Q: The target is acyloxyacyl hydrolase from Crenobacter, possibly just one domain: MGRIVTGVAVCVLAQAAWAVDAVGLSVGQVSRPHWQGELDDLRVALGWTLPWRWLDDDTGALVTRAELEAGRHDTETGRVWSVSALPVLHYRFKTVRAGWGPFVEAGLGLAWLSETVWAPGYDLSSRWQFASRLGVGYAFGAHELSAEARHFSNGGLKHPNPGADMFALRYRWLL

The starting binder is this nanobody: DVQLQASGGGSVQAGGSLRLSCVASQNLSLFPLVGWYRQVPGSQRERVALIHDDTIIYAGSVEGRFTISRDNAKNSIYLQMNNLKPEDSAVYYCRAANFFDYWGQGTQVTVSS

Predicted starting complex, target first:
């Protein structure tokens, strides 16, 4: 019966792996609450491209993605792990070379945290958080580089709700 | 539910051309990722060409010789193969994906010297 829990996780990852069309790596810092570590926000993402498109013209296109992301955040009270699931809106500006160009993106979804206290007196209050992301970057064919701001918030559903902020650089590879 | 029917394979001499077609049973606009893969018996299936939204990716061995395209109005995915070489001989499979993955039955391409 312990096989069921392990089997579910493996089956989900295996199905996602043959349907996964992108992987991402982010490295950065937790900016709130303050932590003095050098690389204290690390994330790995699996991505899927969704079929919905808008604003598709000569200027650019708004496309949709889904991401599943695992994160490691080194805080004053110890290491915190996160798992996030985000729908993402990705606007790609078109250039003379197809698949190349600057982009902006925004995502809003849910995250689970292994710990809620990130510093003495700094409690996010809930293991479940809303996760948001804003990013700007450039695509080079199958590769994307971006700078991102990320935020955790419990949405005021529990108190206190001080939130957590991270800034990172991201590389994403289209498979 | 979603079926992909590949066609256009055959035998051709080196230097020749073939055009592969793949027809989807459902609206192809539902699939932002479409591609062609190939497999030689005893080897792993390899990516030949992929359209990922607005990005087109080719295997290095076929770049400049093969062209992938899609026509959503005809629910079709194409692979134009020019200047074929004997090492291009394989079963070619089309793919469409939108979180879930769908594959065609394959079409044989044989290039003789």
């Amino acid at each position: 019966m312990g096989r069921i829990v392990t089997g579910v996780a493996v089956c989900v990852l295996a199905q996602a792996a043959w349907a996964v069309d992108a992987v991402g790596l982010s490295v950065g810092q937790v900016s709130r609450p303050h932590w003095q570590g050098e690389l204290d926000d690390l994330r790995v993402a699996l991505g899927w491209t969704l079929p919905w498109r808008w604003l598709d013209d000569d200027t650019g296109a708004l496309v949709t993605r889904a991401e599943l992301e695992a994160g490691r955040h080194d805080t004053e009270t110890g290491r915190v792990w996160s798992v996030s699931a985000l729908p993402v809106l990705h606007y790609r500006f078109k250039t003379v070379r197809a698949g190349w160009g600057p982009f902006v993106e925004a995502g809003l979804g849910l995250a689970w945290l292994s710990e809620t206290v990130w510093a003495p007196g700094y409690d996010l209050s809930s293991r479940w958080q809303f996760a948001s992301r804003l990013g700007v970057g450039y695509a080079f064919g199958a590769h994307e580089l971006s700078a991102e701001a990320r935020h955790f918030s419990n949405g005021g559903l529990k108190h206190p709700n001080p939130g957590a902020d991270m800034f990172a650089l991201r590389y994403r590879w289209l498979l | 539910d979603v079926q992909l029917q590949a066609s256009g394979g055959g035998s051709v001499q080196a230097g020749g051309s073939l055009r592969l077609s793949c027809v989807a049973s459902q609206n192809l606009s539902l699939f932002p990722l479409v591609g062609w893969y190939r497999q030689v018996p005893g080897s792993q299936r390899e990516r030949v060409a992929l359209i990922h939204d607005d990005t087109i990716i080719y295997a290095g061995s076929v770049e400049g010789r093969f062209t992938i395209s899609r026509d959503n109005a005809k629910n079709s995915i194409y692979l134009q193969m020019n200047n074929l070489k004997p090492e291009d001989s394989a079963v070619y499979y089309c793919r469409a994906a939108n979180f879930f993955d769908y594959w065609g039955q394959g079409t044989q391409v044989t290039v003789s010297s």

Where do they meet?

A: The target offers a helical stretch around W18 and A19, strand residues including D21, W48, T49 and L174, and loop residues such as R53, G141 and A142. The binder's CDR1 and CDR2 meet the strands and loops, while CDR3 reaches W48 and the helix. Numbering runs sequentially along each chain. Every structure and binding outcome here is computed, not measured.

Q: Is replacing binder residues with P32K and D53S a predicted upgrade over the start?

A: No, it's a large downgrade. P32 in CDR1 rests against target T49, L50 and P51, while D53 in CDR2 forms a salt bridge with target R53 and touches V63. The variant has no reliable pose, so neither replacement can be singled out. The start remains the current lead.

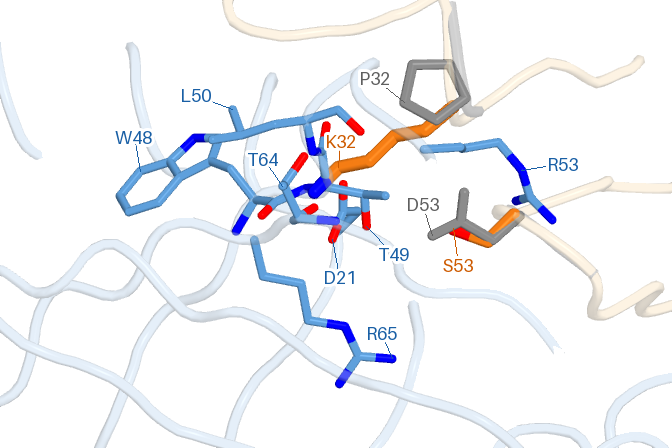
P32K and D53S laid onto the earlier pose near target T49, L50 and R53, with old side chains gray, new ones orange and target residues blue. Here and below, any dashes link polar atoms that lie close in one sampled model; the description keeps to bonds found in a majority of the models.

Q: What verdict would you give N98T, in CDR3?

A: Neutral; predicted binding is about flat. N98 only grazes target T49, whereas threonine hydrogen-bonds to its backbone. Binder F99 gains a backbone hydrogen bond with target A19, but binder D101 leaves target W18. These may offset each other, and the replacement is not kept.

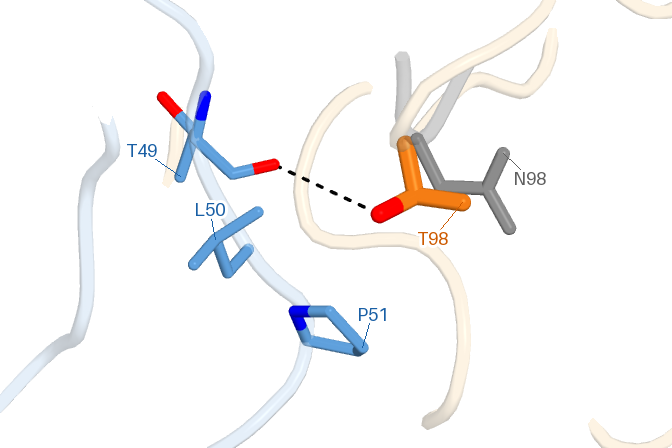
N98T beside target T49, L50 and P51.

Q: Judge the variant with D54G and D101N: does predicted binding drop?

A: Yes, it drops. Glycine in CDR2 gives up the salt bridge with target R53 and just brushes G99. In CDR3, position 101 shifts from target W18 to A19, and binder H52 also loses its packing on target T49. The lost charge pair may matter, but it isn't tested alone.

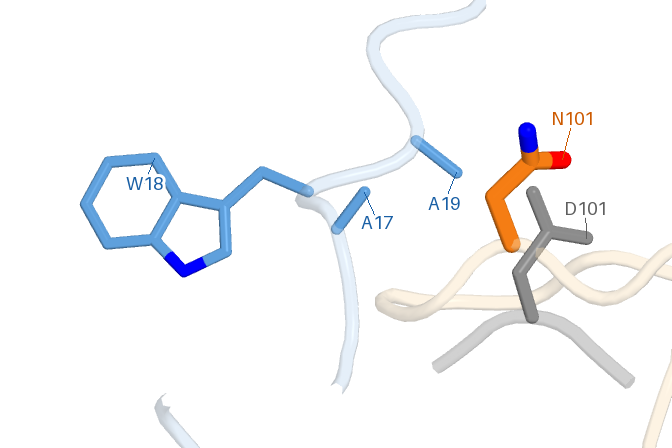
D101N near target A17, W18 and A19.

Q: Describe the change in predicted affinity from L33Y with D54I.

A: It falls. Tyrosine in CDR1 keeps leucine's contact with target D21 and adds a hydrogen bond to the L175 backbone. Isoleucine trades the salt bridge for packing against target R53, A61, V63 and R92. Binder D53 gains contact with target T49, but H52 loses it, and binder D101 leaves W18. Perhaps a hydrophobic side chain sits poorly among arginines.

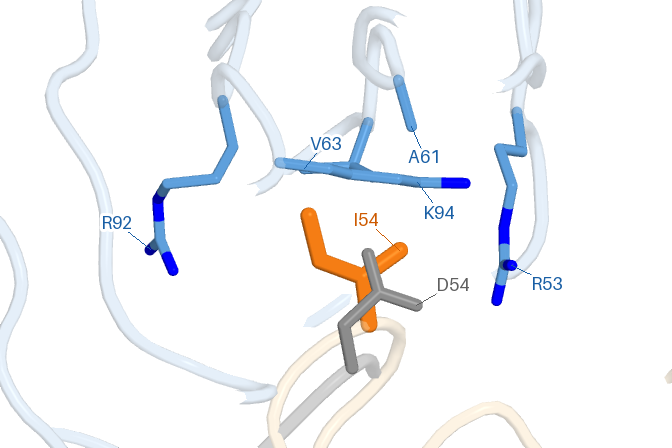
D54I among target R53, A61, V63 and R92.

Q: Is D53S with F100N a predicted upgrade over the current lead?

A: No, it's a steep downgrade, with no trustworthy pose. F100 in CDR3 hardly reaches target A19, while binder D53 pairs with target R53. Both variants carrying D53S fare badly, suggesting serine is too short to hold that arginine, though each has a second replacement.

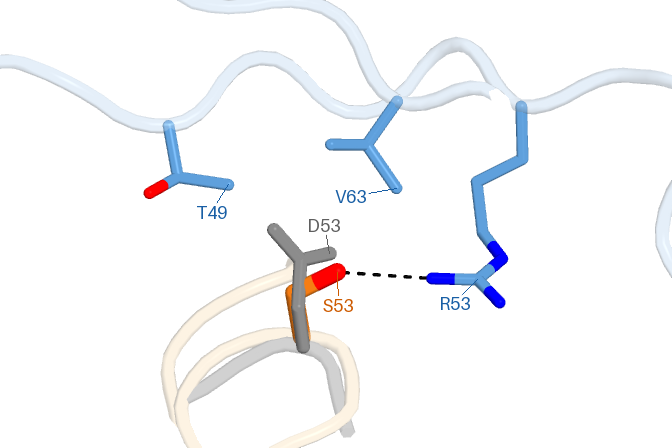
D53S near target T49, R53 and V63.

Q: What verdict would you give T55V with D101A?

A: Favourable; predicted binding goes up, and this becomes the current lead. T55 in CDR2 lies against target G141 and L174, and valine keeps only G141. Alanine at 101 gives up target W18 and skims A19. Binder H52 loses its T49 packing, D53 its V63 contact, and D54 its salt bridge. These losses don't explain the gain, though removing polar groups beside nonpolar surfaces may lower the cost of shedding water.

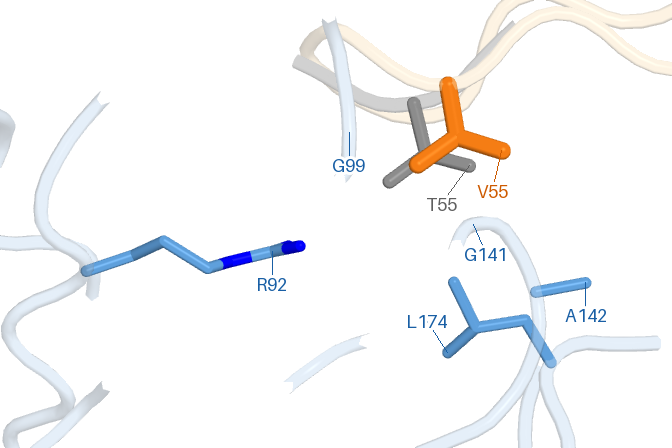
T55V near target G141, A142 and L174.

Q: Judge the D53N variant: does predicted binding drop?

A: No, it climbs, and N53 joins the current lead. The binder's salt bridge from position 53 to target R53 becomes a hydrogen bond. Neighbouring D54 regains its own salt bridge with that arginine, and V55 now meets target L174. The arginine plausibly does better with one acidic and one neutral partner than with two adjacent, mutually repelling acids.

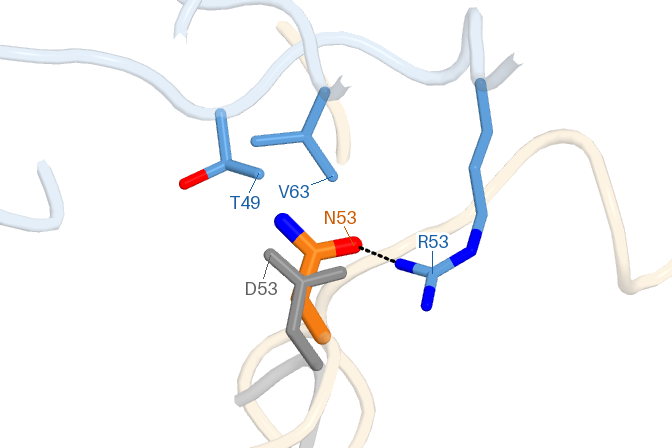
D53N near target T49, R53 and V63.

Q: Describe the change in predicted affinity from N98G with A101D.

A: It falls sharply, leaving no dependable pose. In the current lead, N98 lightly touches target A19, D21, W48, T49 and P51, and A101 sits against A19. Glycine may loosen CDR3, and aspartate returns a charge beside the helix, but their effects can't be separated.

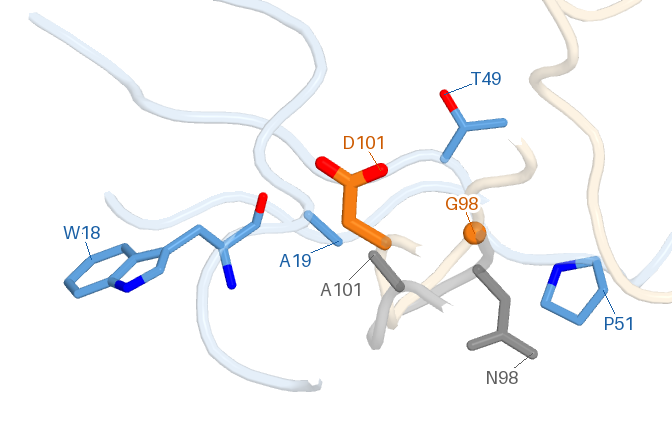
N98G and A101D near target W18, A19, T49 and P51.

Q: Is H52R with F100Y a predicted upgrade over the current lead?

A: No, it's a downgrade. H52 in CDR2 hydrogen-bonds to target D21 and T49 and packs against both, plus L174. Arginine keeps L174 but bonds to the L175 backbone instead, and binder V55 loses target G141 and L174. Position 100 still only grazes target A19, while binder F99 picks up A66. The long arginine may be displacing CDR2.

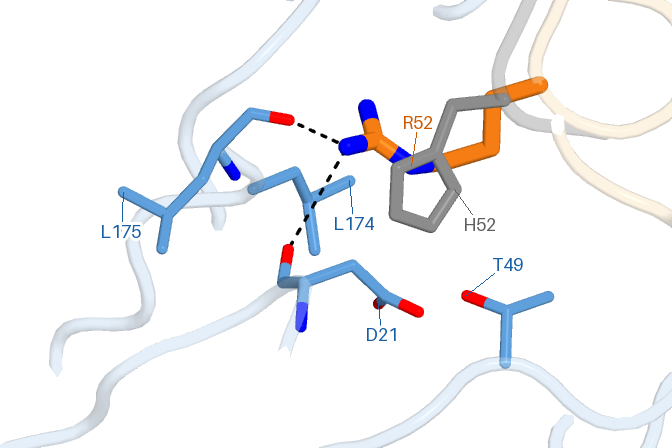
H52R near target D21, T49, L174 and L175.

Q: What verdict would you give H52L with F99L?

A: Unfavourable; predicted binding goes down. Leucine at 52 fits against target T49 and L174 but cannot make histidine's hydrogen bonds. In CDR3, F99 spans target W48 and L50, whereas the smaller leucine reaches only W48. Either loss could account for the decline.

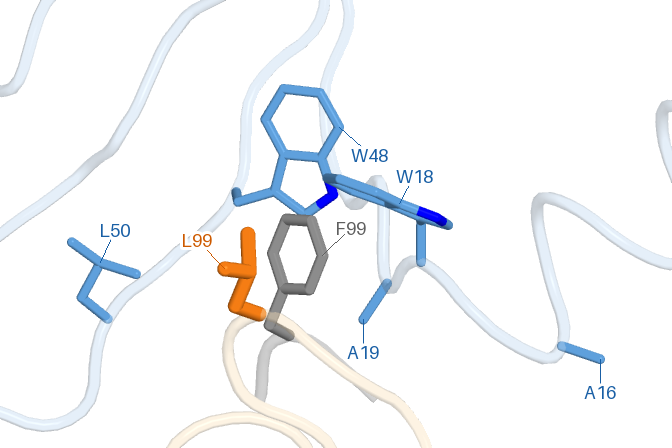
F99L near target A16, W48 and L50.

Q: Judge the variant with H52Q and N98I: does predicted binding drop?

A: Yes, it drops a long way, and the pose is too uncertain to read. Glutamine can hydrogen-bond, but may not match histidine's geometry at target D21 and T49. Isoleucine puts hydrophobic bulk where N98 lightly touches a partly polar surface. Either could be responsible.

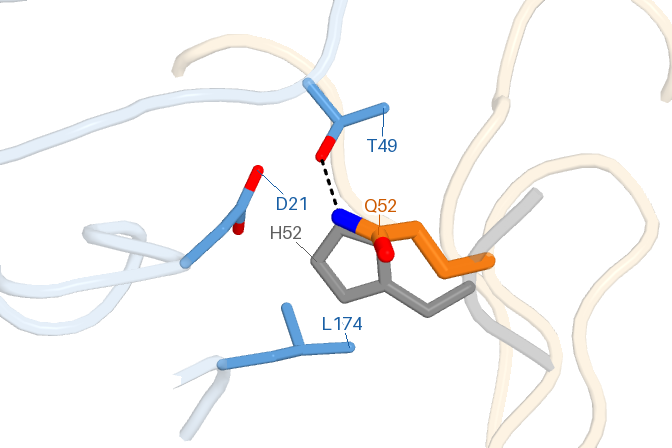
H52Q near target D21, T49 and L174.

Q: Describe the change in predicted affinity from L33R with N53D.

A: It falls steeply. Arginine at 33 keeps the contact with target D21 and hydrogen-bonds to the L175 backbone, as tyrosine does. Aspartate restores its salt bridge with target R53, but binder V55 loses target L174 and binder F99 loses L50. Undoing the helpful D53N probably contributes, and bulk at 33 may add to the cost.

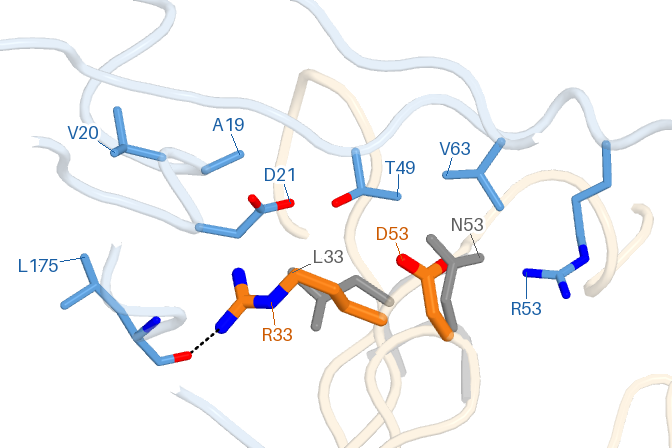
L33R and N53D near target D21, R53, V63 and L175.

Q: Is H52N with A101S a predicted upgrade over the current lead?

A: No, it's a sideways move, and neither is kept. Asparagine gives up target D21 and L174 but retains the hydrogen bond and packing with T49. Serine rests on target A19 as alanine does. This suggests that the bond to D21 is dispensable and that a small polar residue is tolerated at 101.

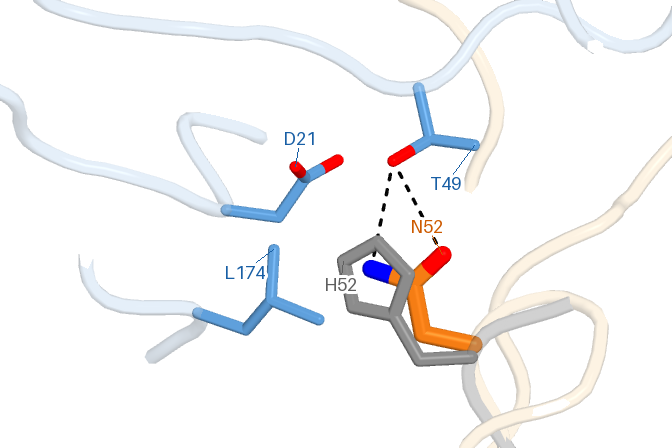
H52N near target D21, T49 and L174.

Q: What verdict would you give L33V with H52N?

A: Favourable; predicted binding goes up, and both enter the current lead. Position 33 moves from target D21 to T49. N52 also leaves D21, but hydrogen-bonds to T49 and packs against T49 and L174. The two smaller side chains may let the loops settle around T49. The previous step points toward valine contributing, though A101S clouds that comparison.

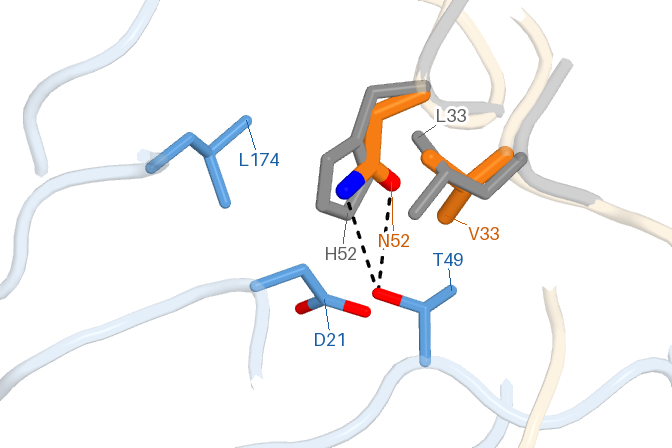
H52N and L33V near target D21, T49 and L174.

Q: Judge the variant with N53V and I57F: does predicted binding drop?

A: Yes, it drops. Valine loses asparagine's hydrogen bond to target R53 and its contact with V63. Phenylalanine in CDR2 keeps target A142 and adds L174, which binder N52 loses. Binder V33 slips from target T49 to D21, and binder D54 loses its salt bridge while bonding to the target G99 backbone. Leaving the arginine without either partner is a plausible cause.

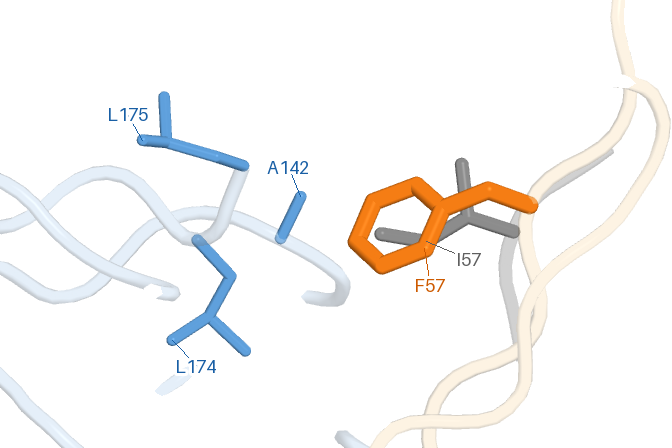
I57F near target A142, L174 and L175.

Q: Which design comes out best overall?

A: The one carrying L33V, H52N, D53N, T55V and D101A. It has a confidently modelled interface and is predicted to bind far better than the start: DVQLQASGGGSVQAGGSLRLSCVASQNLSLFPVVGWYRQVPGSQRERVALINNDVIIYAGSVEGRFTISRDNAKNSIYLQMNNLKPEDSAVYYCRAANFFAYWGQGTQVTVSS

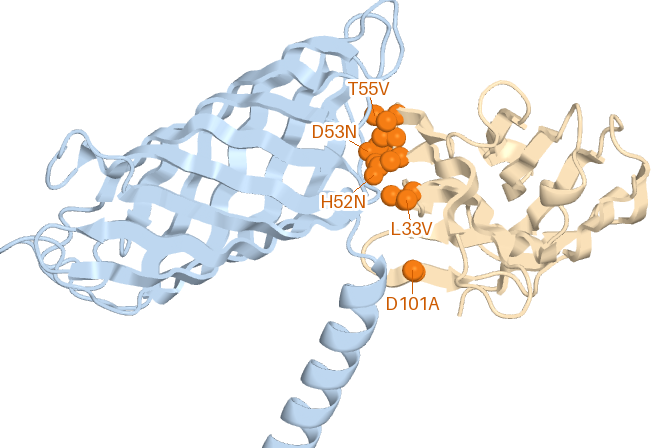
The final complex, with the target pale blue, the binder pale orange and side chains that differ from the start as orange spheres.

Q: What does this target want from a binder?

A: The predictions favour compact side chains around target T49: proline at binder position 32, valine at 33, and a hydrogen-bonding asparagine at 52. At target R53 they favour neutral N53 beside acidic D54, and the preference for asparagine over aspartate at 53 is the one gain isolated by a single replacement. Binder V55 and I57 supply hydrophobic cover for target G141, A142 and L174.

In CDR3, the favoured arrangement has aromatic F99 against target A16, W48 and L50, F100 against V12 and Q15, and a small, uncharged residue at 101 against A19. Binder R47 and R95 hydrogen-bond to the backbones of target L175 and W18, though neither is varied.

The predictions lean against bulky residues at 33, arginine, leucine or glutamine at 52, serine or valine at 53, dropping the acid at 54, and glycine or isoleucine at 98. Those cautions all come from paired replacements, so each is tentative.